# Antibody Fv variants against a STAS domain-containing protein

The target was a STAS domain-containing protein from Micromonosporaceae.

Target sequence: MRSSVLEVSTSPDGSVVIHPHGSVGPDRAVELQQLIVHTVRRVRPLRLIVDLADVHDLDPINLGSVAAACDLGDDHQVAVFLDNPNGSLARRLTAAGVPTQRVRVQ

Starting Fv, numbered sequentially along each chain: VH: QVQLVQSGAEVKKPGASVKVSCKAFGYTFTSYLIHWVRQAPGQGLEWVGWINPRNGGTNYAQKFQGRVTMTRDTSISTAYMELSRLRSDDTAVYYCARFELLLFRLGIWGQGTMVTVSS VL: DIQMTQSPSSVSASVGDRVTIACRASESISNGLNWYQQRPGKAPQLLIYADKYLYSGVPSRFSGSGSGTDFTLTINSLQPEDFATYYCQQLYDLPFTFGGGTKLEIK

This is the structural model for those sequences.
Amino acid sequence: MRSSVLEVSTSPDGSVVIHPHGSVGPDRAVELQQLIVHTVRRVRPLRLIVDLADVHDLDPINLGSVAAACDLGDDHQVAVFLDNPNGSLARRLTAAGVPTQRVRVQ
Amino acid sequence: QVQLVQSGAEVKKPGASVKVSCKAFGYTFTSYLIHWVRQAPGQGLEWVGWINPRNGGTNYAQKFQGRVTMTRDTSISTAYMELSRLRSDDTAVYYCARFELLLFRLGIWGQGTMVTVSS
Amino acid sequence: DIQMTQSPSSVSASVGDRVTIACRASESISNGLNWYQQRPGKAPQLLIYADKYLYSGVPSRFSGSGSGTDFTLTINSLQPEDFATYYCQQLYDLPFTFGGGTKLEIK
């Protein structure tokens, strides 16, 4: 069952939530990128949340895909937020160029 | 033909400031960070910082905090790095490079700008 | 700061040789390592990104390997244009530090 690694849900306010678990390695890079792109371009919720509460680490390729989601969302009128990264991930997202307003503790 | 073209060589005295430009061609300037990297004569490469041209956000290596300012002018697709209170050990070639976030790499580099600080 | 240590600092070799260059990180940086070639008087040029992937236009005689803290750049069948200085860089965490460089000289 794949639900334990990349979970997708809809919150009561209509936001789409992508909830990755653990250390998301290179073997998930294509899947994660395709999920983000599909959500932003096809589903087009008002808000996409990538909930990082259960993510220990992202390799730079997966971190880059998560970080790029913010710009992709802006281009498609989807507000993208990156929620609950641990301290190391928060720093690395900022180091990749993500605006601090997109990184939240919820 | 994606390229970055930098301003010409500068000679400065200690205590002065220098501002190096980096003009982007052949791609959407606001879609990629610009990193700045320097190299003292006969030495290795040293990361200085980056600017996000979309929003003007910056990140600087700690040793340059308080002396470096990175800016951009999106109307002419140009990034700038200004270094103040120059010292002789700031003598270096300064490079700009385009960061590709999805592949997490610095694939396109400017030709470099020699800054010489001498009394 | 993640410290990057390259070895050797220089190496002499002949055309046709196989050369290996090592880069060691002070902490794990898997998928965060780039390799650059710098010819005298020129800007660095990207060779390898994410530890092992060839940048566009880079000849297949170049390869990257390793993971975690220990990485290797290999040049098979050295060509005259390969005599240059090689740098590794980690792009895992700030500041994005470089190795000290390895100068490859003709024997």

Every structure here was predicted, and every ranking was computed from those models rather than measured.

1. The first edit was heavy-chain p.Phe104Ser, in CDR-H3, where the phenyl ring lay against target Pro60, Leu63, Gly64 and Ala96. The variant ranked far lower than the starting design, which remained the reference. No reliable complex emerged, probably because serine was too small and polar to cover that nonpolar helical patch.

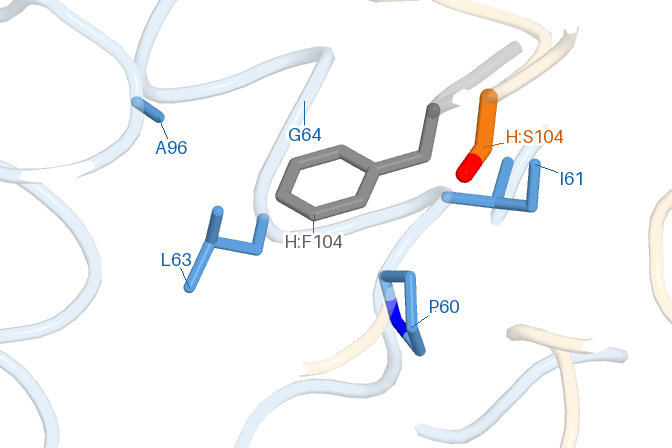
Heavy-chain p.Phe104Ser near target Pro60, Leu63, Gly64 and Ala96, with the old side chain gray, the new one orange and target residues blue. Each close-up shows one of several predicted models, with close polar atoms joined by dashes; the description keeps to bonds found in a majority of the models.

2. Heavy-chain p.Phe104Tyr + light-chain p.Asn31Ser changed the same ring along with a CDR-L1 asparagine that touched and hydrogen-bonded to target Asp59. The pair ranked higher and became the reference. Tyr104 held target Pro60, Leu63 and Ala96 but not Gly64, while Ser31 rested on Pro60. Light-chain Tyr92 lost its hydrogen bond to target Asp57, and light-chain Asp93 its packing against target Arg92. Tyrosine preserved the aromatic cover, but the contacts did not explain the gain or assign it to either edit.

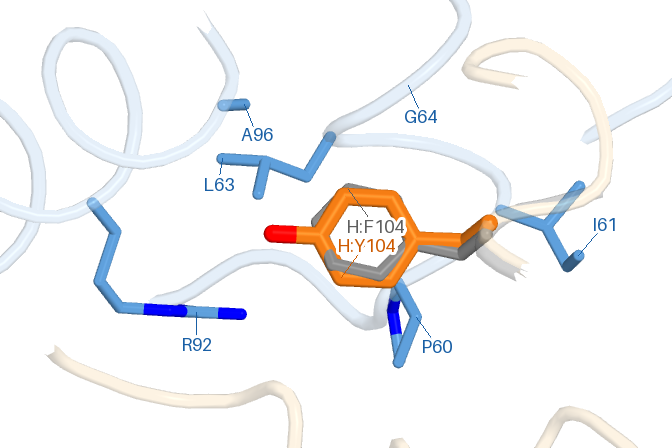
Heavy-chain p.Phe104Tyr with target Pro60, Leu63, Gly64 and Ala96.

3. Heavy-chain p.Leu101Ser shortened a CDR-H3 side chain that spanned target Gly64, Ala67 and Ala68. It ranked lower than the reference. Serine only grazed target Gly64, Ser65 and Ala68, and heavy-chain Tyr104 came away from target Ala96. The small residues on this helix face seemed to need a longer side chain to reach them.

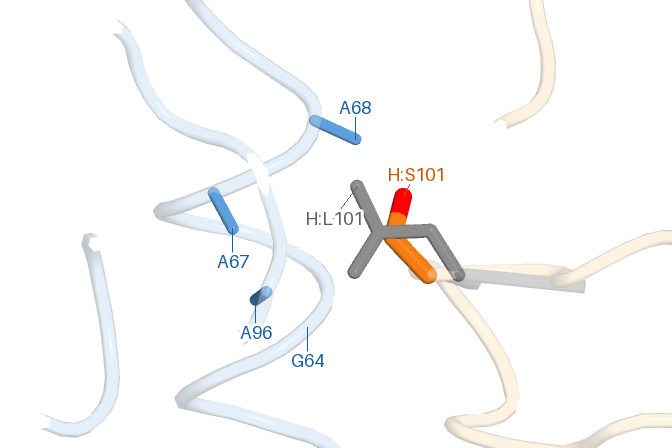
Heavy-chain p.Leu101Ser with target Gly64, Ala67, Ala68 and Ala96.

4. Light-chain p.Ser31Asp + p.Tyr92Ala replaced the serine on target Pro60 and a CDR-L3 tyrosine that leaned on target Arg92 and hydrogen-bonded to it through its own backbone. This combination ranked far lower, and its placement on the target was uncertain. A new carboxylate near target Asp57 and Asp59 may have been repelled, the ring may have been missed, or both.

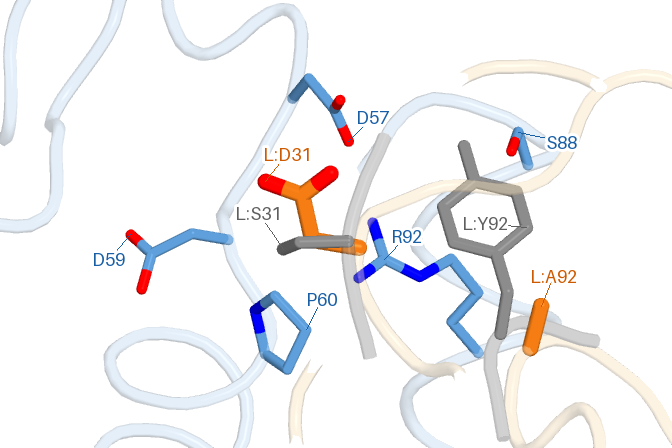
Light-chain p.Ser31Asp + p.Tyr92Ala with target Asp57, Asp59, Pro60 and Arg92.

5. Light-chain p.Leu94Trp enlarged a CDR-L3 residue in contact with target Ala95. The result ranked far lower. With no dependable model there were no new contacts to inspect, though the broad, fused rings of tryptophan may not have fitted beside that helix.

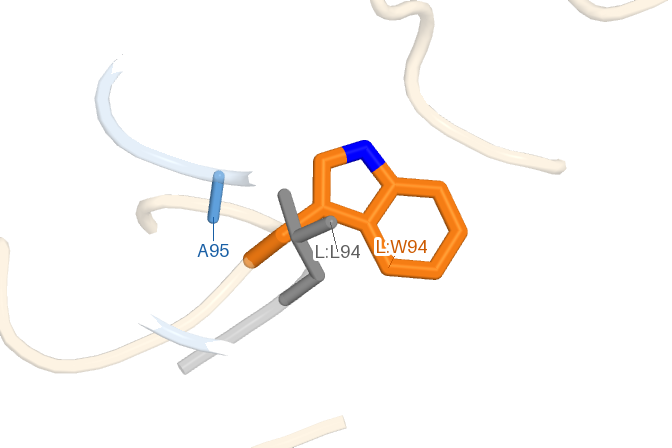
Light-chain p.Leu94Trp beside target Ala95.

6. Light-chain p.Asp93Trp + p.Leu94Ser altered that leucine and its neighbour, which formed a salt bridge with target Arg91. The variant ranked about level with the reference and was not carried forward. Trp93 lay across target Ser88, Arg91 and Arg92, Ser94 hardly reached target Ala95, and light-chain Tyr92 regained its hydrogen bond to target Asp57. The new contacts plausibly offset the lost ones.

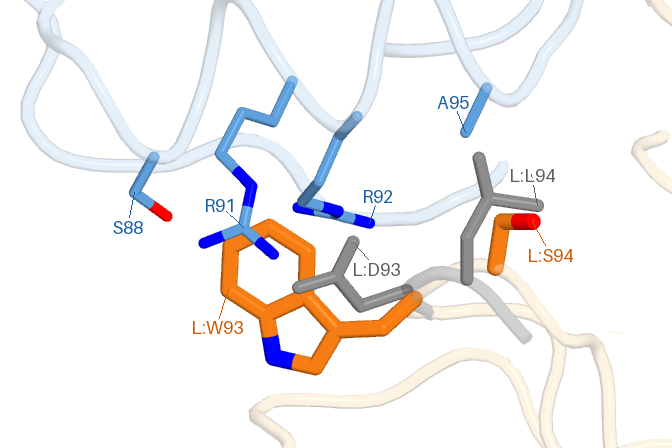
Light-chain p.Asp93Trp + p.Leu94Ser with target Ser88, Arg91, Arg92 and Ala95.

7. In CDR-H2, heavy-chain p.Arg54Asn replaced an arginine that lay against target Asp71 and formed salt bridges with both Asp71 and Asp75. The design ranked far lower and gave no convincing bound arrangement. Asparagine, short and neutral, presumably could not stand in for a long cation at this acidic patch.

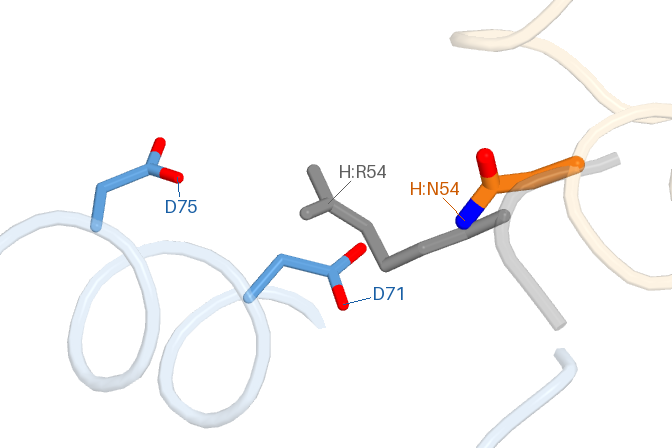
Heavy-chain p.Arg54Asn with target Asp71 and Asp75.

8. Light-chain p.Phe96Asn put an amide in place of a CDR-L3 ring touching target Ala95. This too ranked far lower, leaving the Fv without a trustworthy position. The alanine's methyl group probably favored nonpolar surroundings, and the ring may also have supported the neighbouring loops.

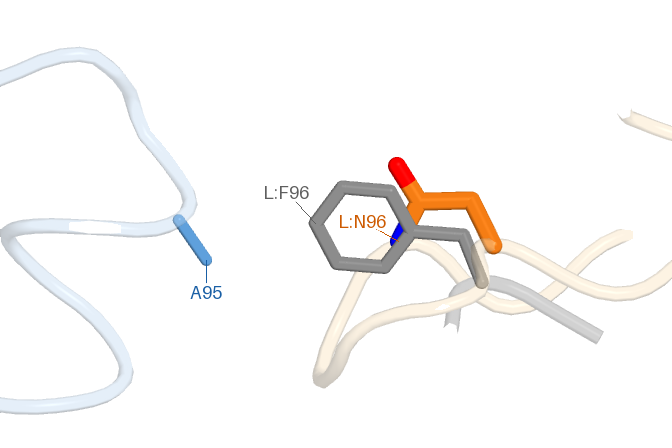
Light-chain p.Phe96Asn beside target Ala95.

9. Heavy-chain p.Tyr104Asn returned to the ring covering target Pro60, Leu63 and Ala96. Against the reference it ranked far lower. As with serine here, the complex could not be modelled with confidence, suggesting that a small polar group was no substitute for an aromatic surface.

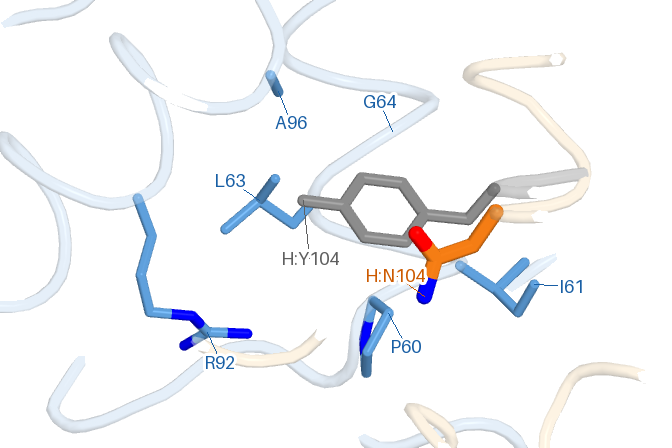
Heavy-chain p.Tyr104Asn with target Pro60, Leu63 and Ala96.

10. Heavy-chain p.Asn52Lys + p.Leu101Gln changed a CDR-H2 asparagine that just brushed target Gly97 and the leucine over target Gly64, Ala67 and Ala68. Ranking far higher, this variant became the reference. Lys52 formed a salt bridge with target Asp71 and a hydrogen bond to the Gly97 backbone. Gln101 kept contact with target Ala68 and hydrogen-bonded to the Ala96 backbone. Heavy-chain Leu102 also gained contact with target Gln33, and light-chain Ala50 with target Ile61. Both new side chains were long enough to bring donors to the target backbone at a helix end, a likely benefit, although neither edit was tested alone.

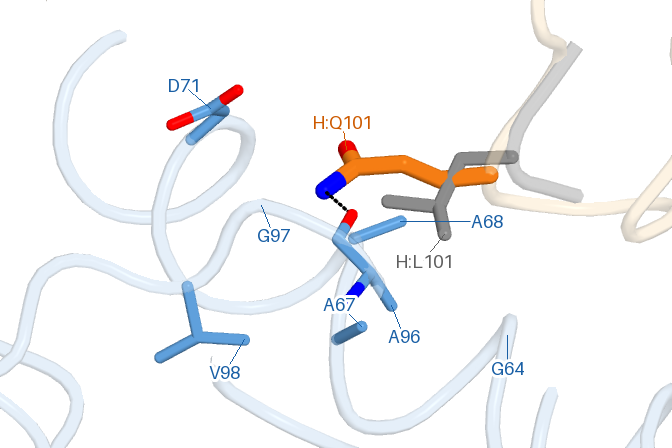
Heavy-chain p.Leu101Gln with target Ala68, Asp71, Ala96 and Gly97.

11. Light-chain p.Gly32Ser added a side chain in CDR-L1, where glycine had scarcely met target Pro60. It ranked higher and was adopted as the reference. Ser32 now sat against Pro60, while light-chain Ser31 gave up that contact. The small side chain probably filled a gap beside the proline ring, and may also have steadied the loop.

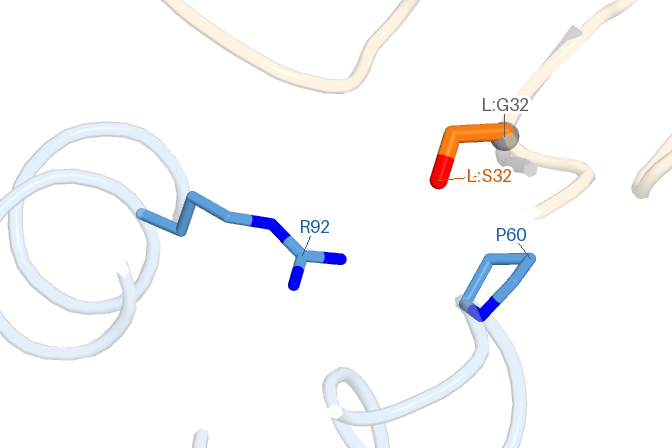
Light-chain p.Gly32Ser with target Pro60 and Arg92.

12. Light-chain p.Leu94Tyr exchanged the leucine on target Ala95 for a phenol. The ranking was essentially unchanged, so leucine stayed. Tyr94 touched target Ala95 and Arg91, hydrogen-bonding to the latter through both backbone and side chain, and light-chain Tyr92 bonded to target Asp57. A single ring apparently fitted where tryptophan had not, but the extra bonds brought no clear advantage.

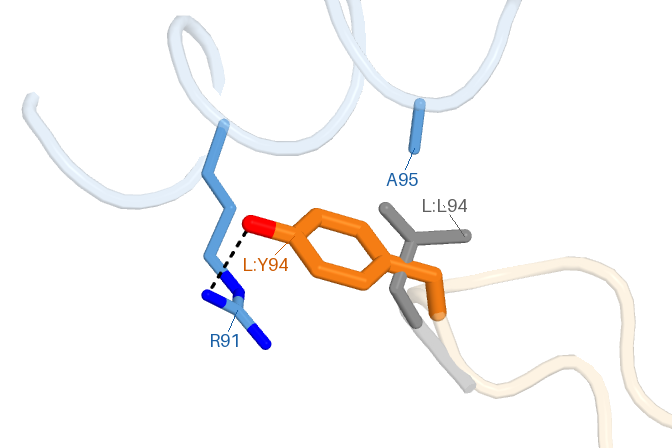
Light-chain p.Leu94Tyr with target Arg91 and Ala95.

13. This round combined heavy-chain p.Trp50Leu + light-chain p.Tyr92Ala. The CDR-H2 tryptophan had covered target Ala95 and Gly97 and hydrogen-bonded to the Ala95 backbone, while the tyrosine had engaged target Arg92. Together the edits ranked far lower. Leu50 made only glancing contact with Ala95, as did Ala92 with Arg92, although heavy-chain Lys52 gained packing against target Gly97. Lost aromatic surface and hydrogen bonds were the likely cause, with each edit's share unknown.

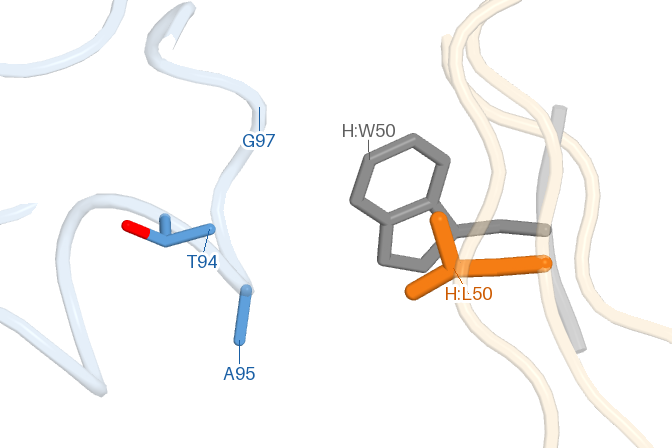
Heavy-chain p.Trp50Leu with target Thr94, Ala95 and Gly97.

14. Light-chain p.Ser32Val + p.Tyr92Gln changed the residues resting on target Pro60 and Arg92, respectively. The pair ranked far lower, and no credible docking emerged. Every variant lacking a ring at light-chain position 92 had fared badly, which cast suspicion on glutamine, but each carried a second edit, and valine might have crowded the proline.

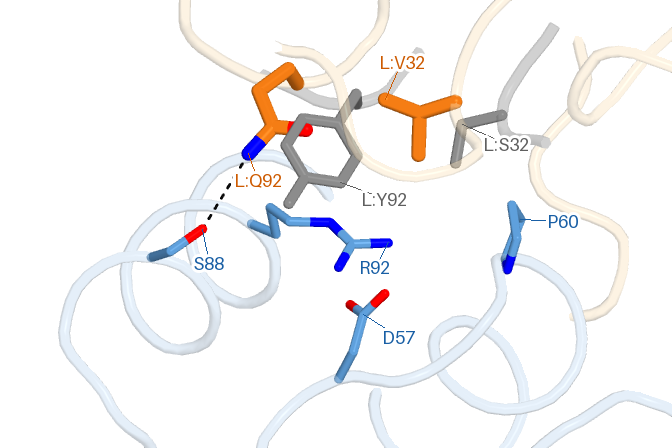
Light-chain p.Ser32Val + p.Tyr92Gln with target Asp57, Pro60, Ser88 and Arg92.

15. Light-chain p.Asp93Arg reversed the charge of the residue paired with target Arg91. It ranked on a par with the reference, which was retained. Arg93 found no lasting partner, and light-chain Tyr92 lost its backbone hydrogen bond to target Arg92. Meanwhile heavy-chain Leu33, Leu102 and Leu103 picked up target Gly97, Ala68 and Ile61, respectively. Either the salt bridge contributed little or this packing made up for it.

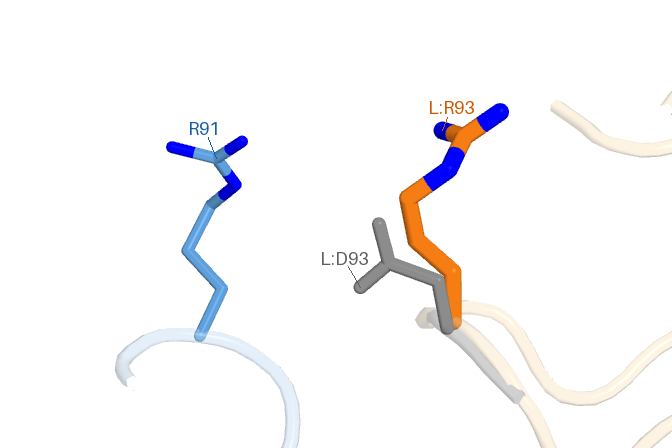
Light-chain p.Asp93Arg beside target Arg91.

16. Heavy-chain p.Tyr104Phe + light-chain p.Tyr92Phe removed the hydroxyls from the ring on target Pro60, Leu63 and Ala96 and the ring on target Arg92. The ranking hardly moved, and the reference stood. Phe104 kept its partners and added target Gly64, Phe92 stayed on Arg92 without the backbone hydrogen bond, and heavy-chain Leu102 reached target Ala68. The rings appeared to matter more than their hydroxyls.

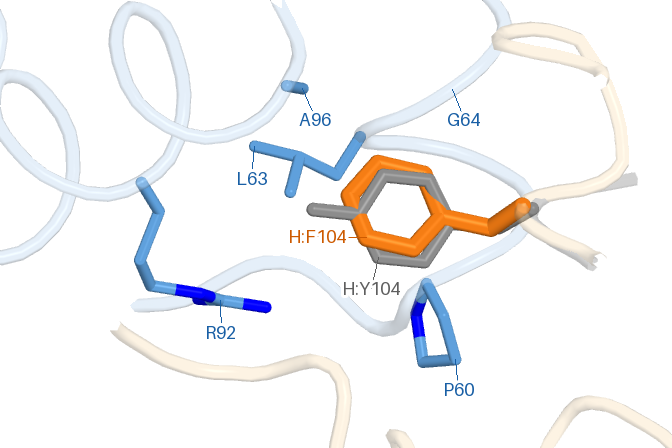
Heavy-chain p.Tyr104Phe with target Pro60, Leu63, Gly64 and Ala96.

17. Light-chain p.Ser32Thr added a methyl group to the serine against target Pro60. This variant ranked about the same, and serine was kept. Thr32 held Pro60 and hydrogen-bonded to target Arg92, while light-chain Tyr92 traded its backbone bond to that arginine for a hydrogen bond to target Ser88. The polar contacts seemed to rearrange without net benefit.

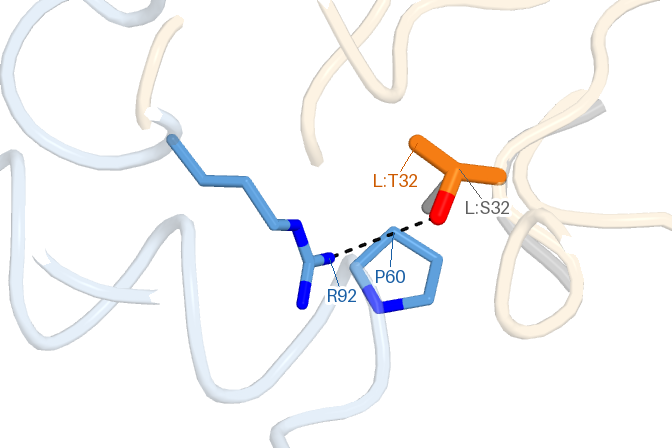
Light-chain p.Ser32Thr with target Pro60 and Arg92.

The best design overall was the reference from round 11, carrying heavy-chain p.Asn52Lys + p.Leu101Gln + p.Phe104Tyr and light-chain p.Asn31Ser + p.Gly32Ser. It ranked far higher than the start, and its interface was predicted with confidence.

Final Fv: VH: QVQLVQSGAEVKKPGASVKVSCKAFGYTFTSYLIHWVRQAPGQGLEWVGWIKPRNGGTNYAQKFQGRVTMTRDTSISTAYMELSRLRSDDTAVYYCARFEQLLYRLGIWGQGTMVTVSS VL: DIQMTQSPSSVSASVGDRVTIACRASESISSSLNWYQQRPGKAPQLLIYADKYLYSGVPSRFSGSGSGTDFTLTINSLQPEDFATYYCQQLYDLPFTFGGGTKLEIK

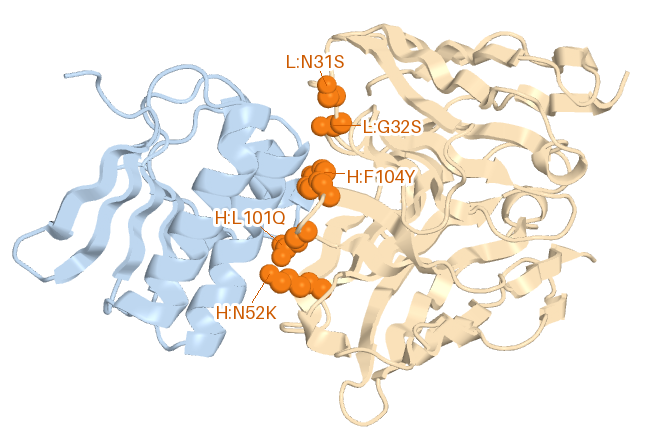
The whole final complex, with the target pale blue, the binder pale orange and the side chains that differ from the start as orange spheres.

Against this target, the predictions favored a nonpolar core with polar contacts around it. Heavy-chain position 104 needed an aromatic ring, phenylalanine or tyrosine, over target Pro60, Leu63 and Ala96, and light-chain Phe96 was favored against target Ala95. Heavy-chain Trp50 beside that alanine and a ring at light-chain position 92 against target Arg92 also looked important, though only paired edits tested them. Target Asp71 and Asp75 called for the long, positive heavy-chain Arg54. Heavy-chain Lys52 and Gln101 were favored as a pair, adding a salt bridge and hydrogen bonds to the target backbone, and serine or threonine at light-chain position 32 suited target Pro60.

Light-chain positions 93 and 94 were more permissive, apart from tryptophan at 94. Otherwise, the predictions argued against swapping the core rings for smaller side chains, trimming heavy-chain position 101 to serine, or replacing heavy-chain Arg54 with a short neutral residue.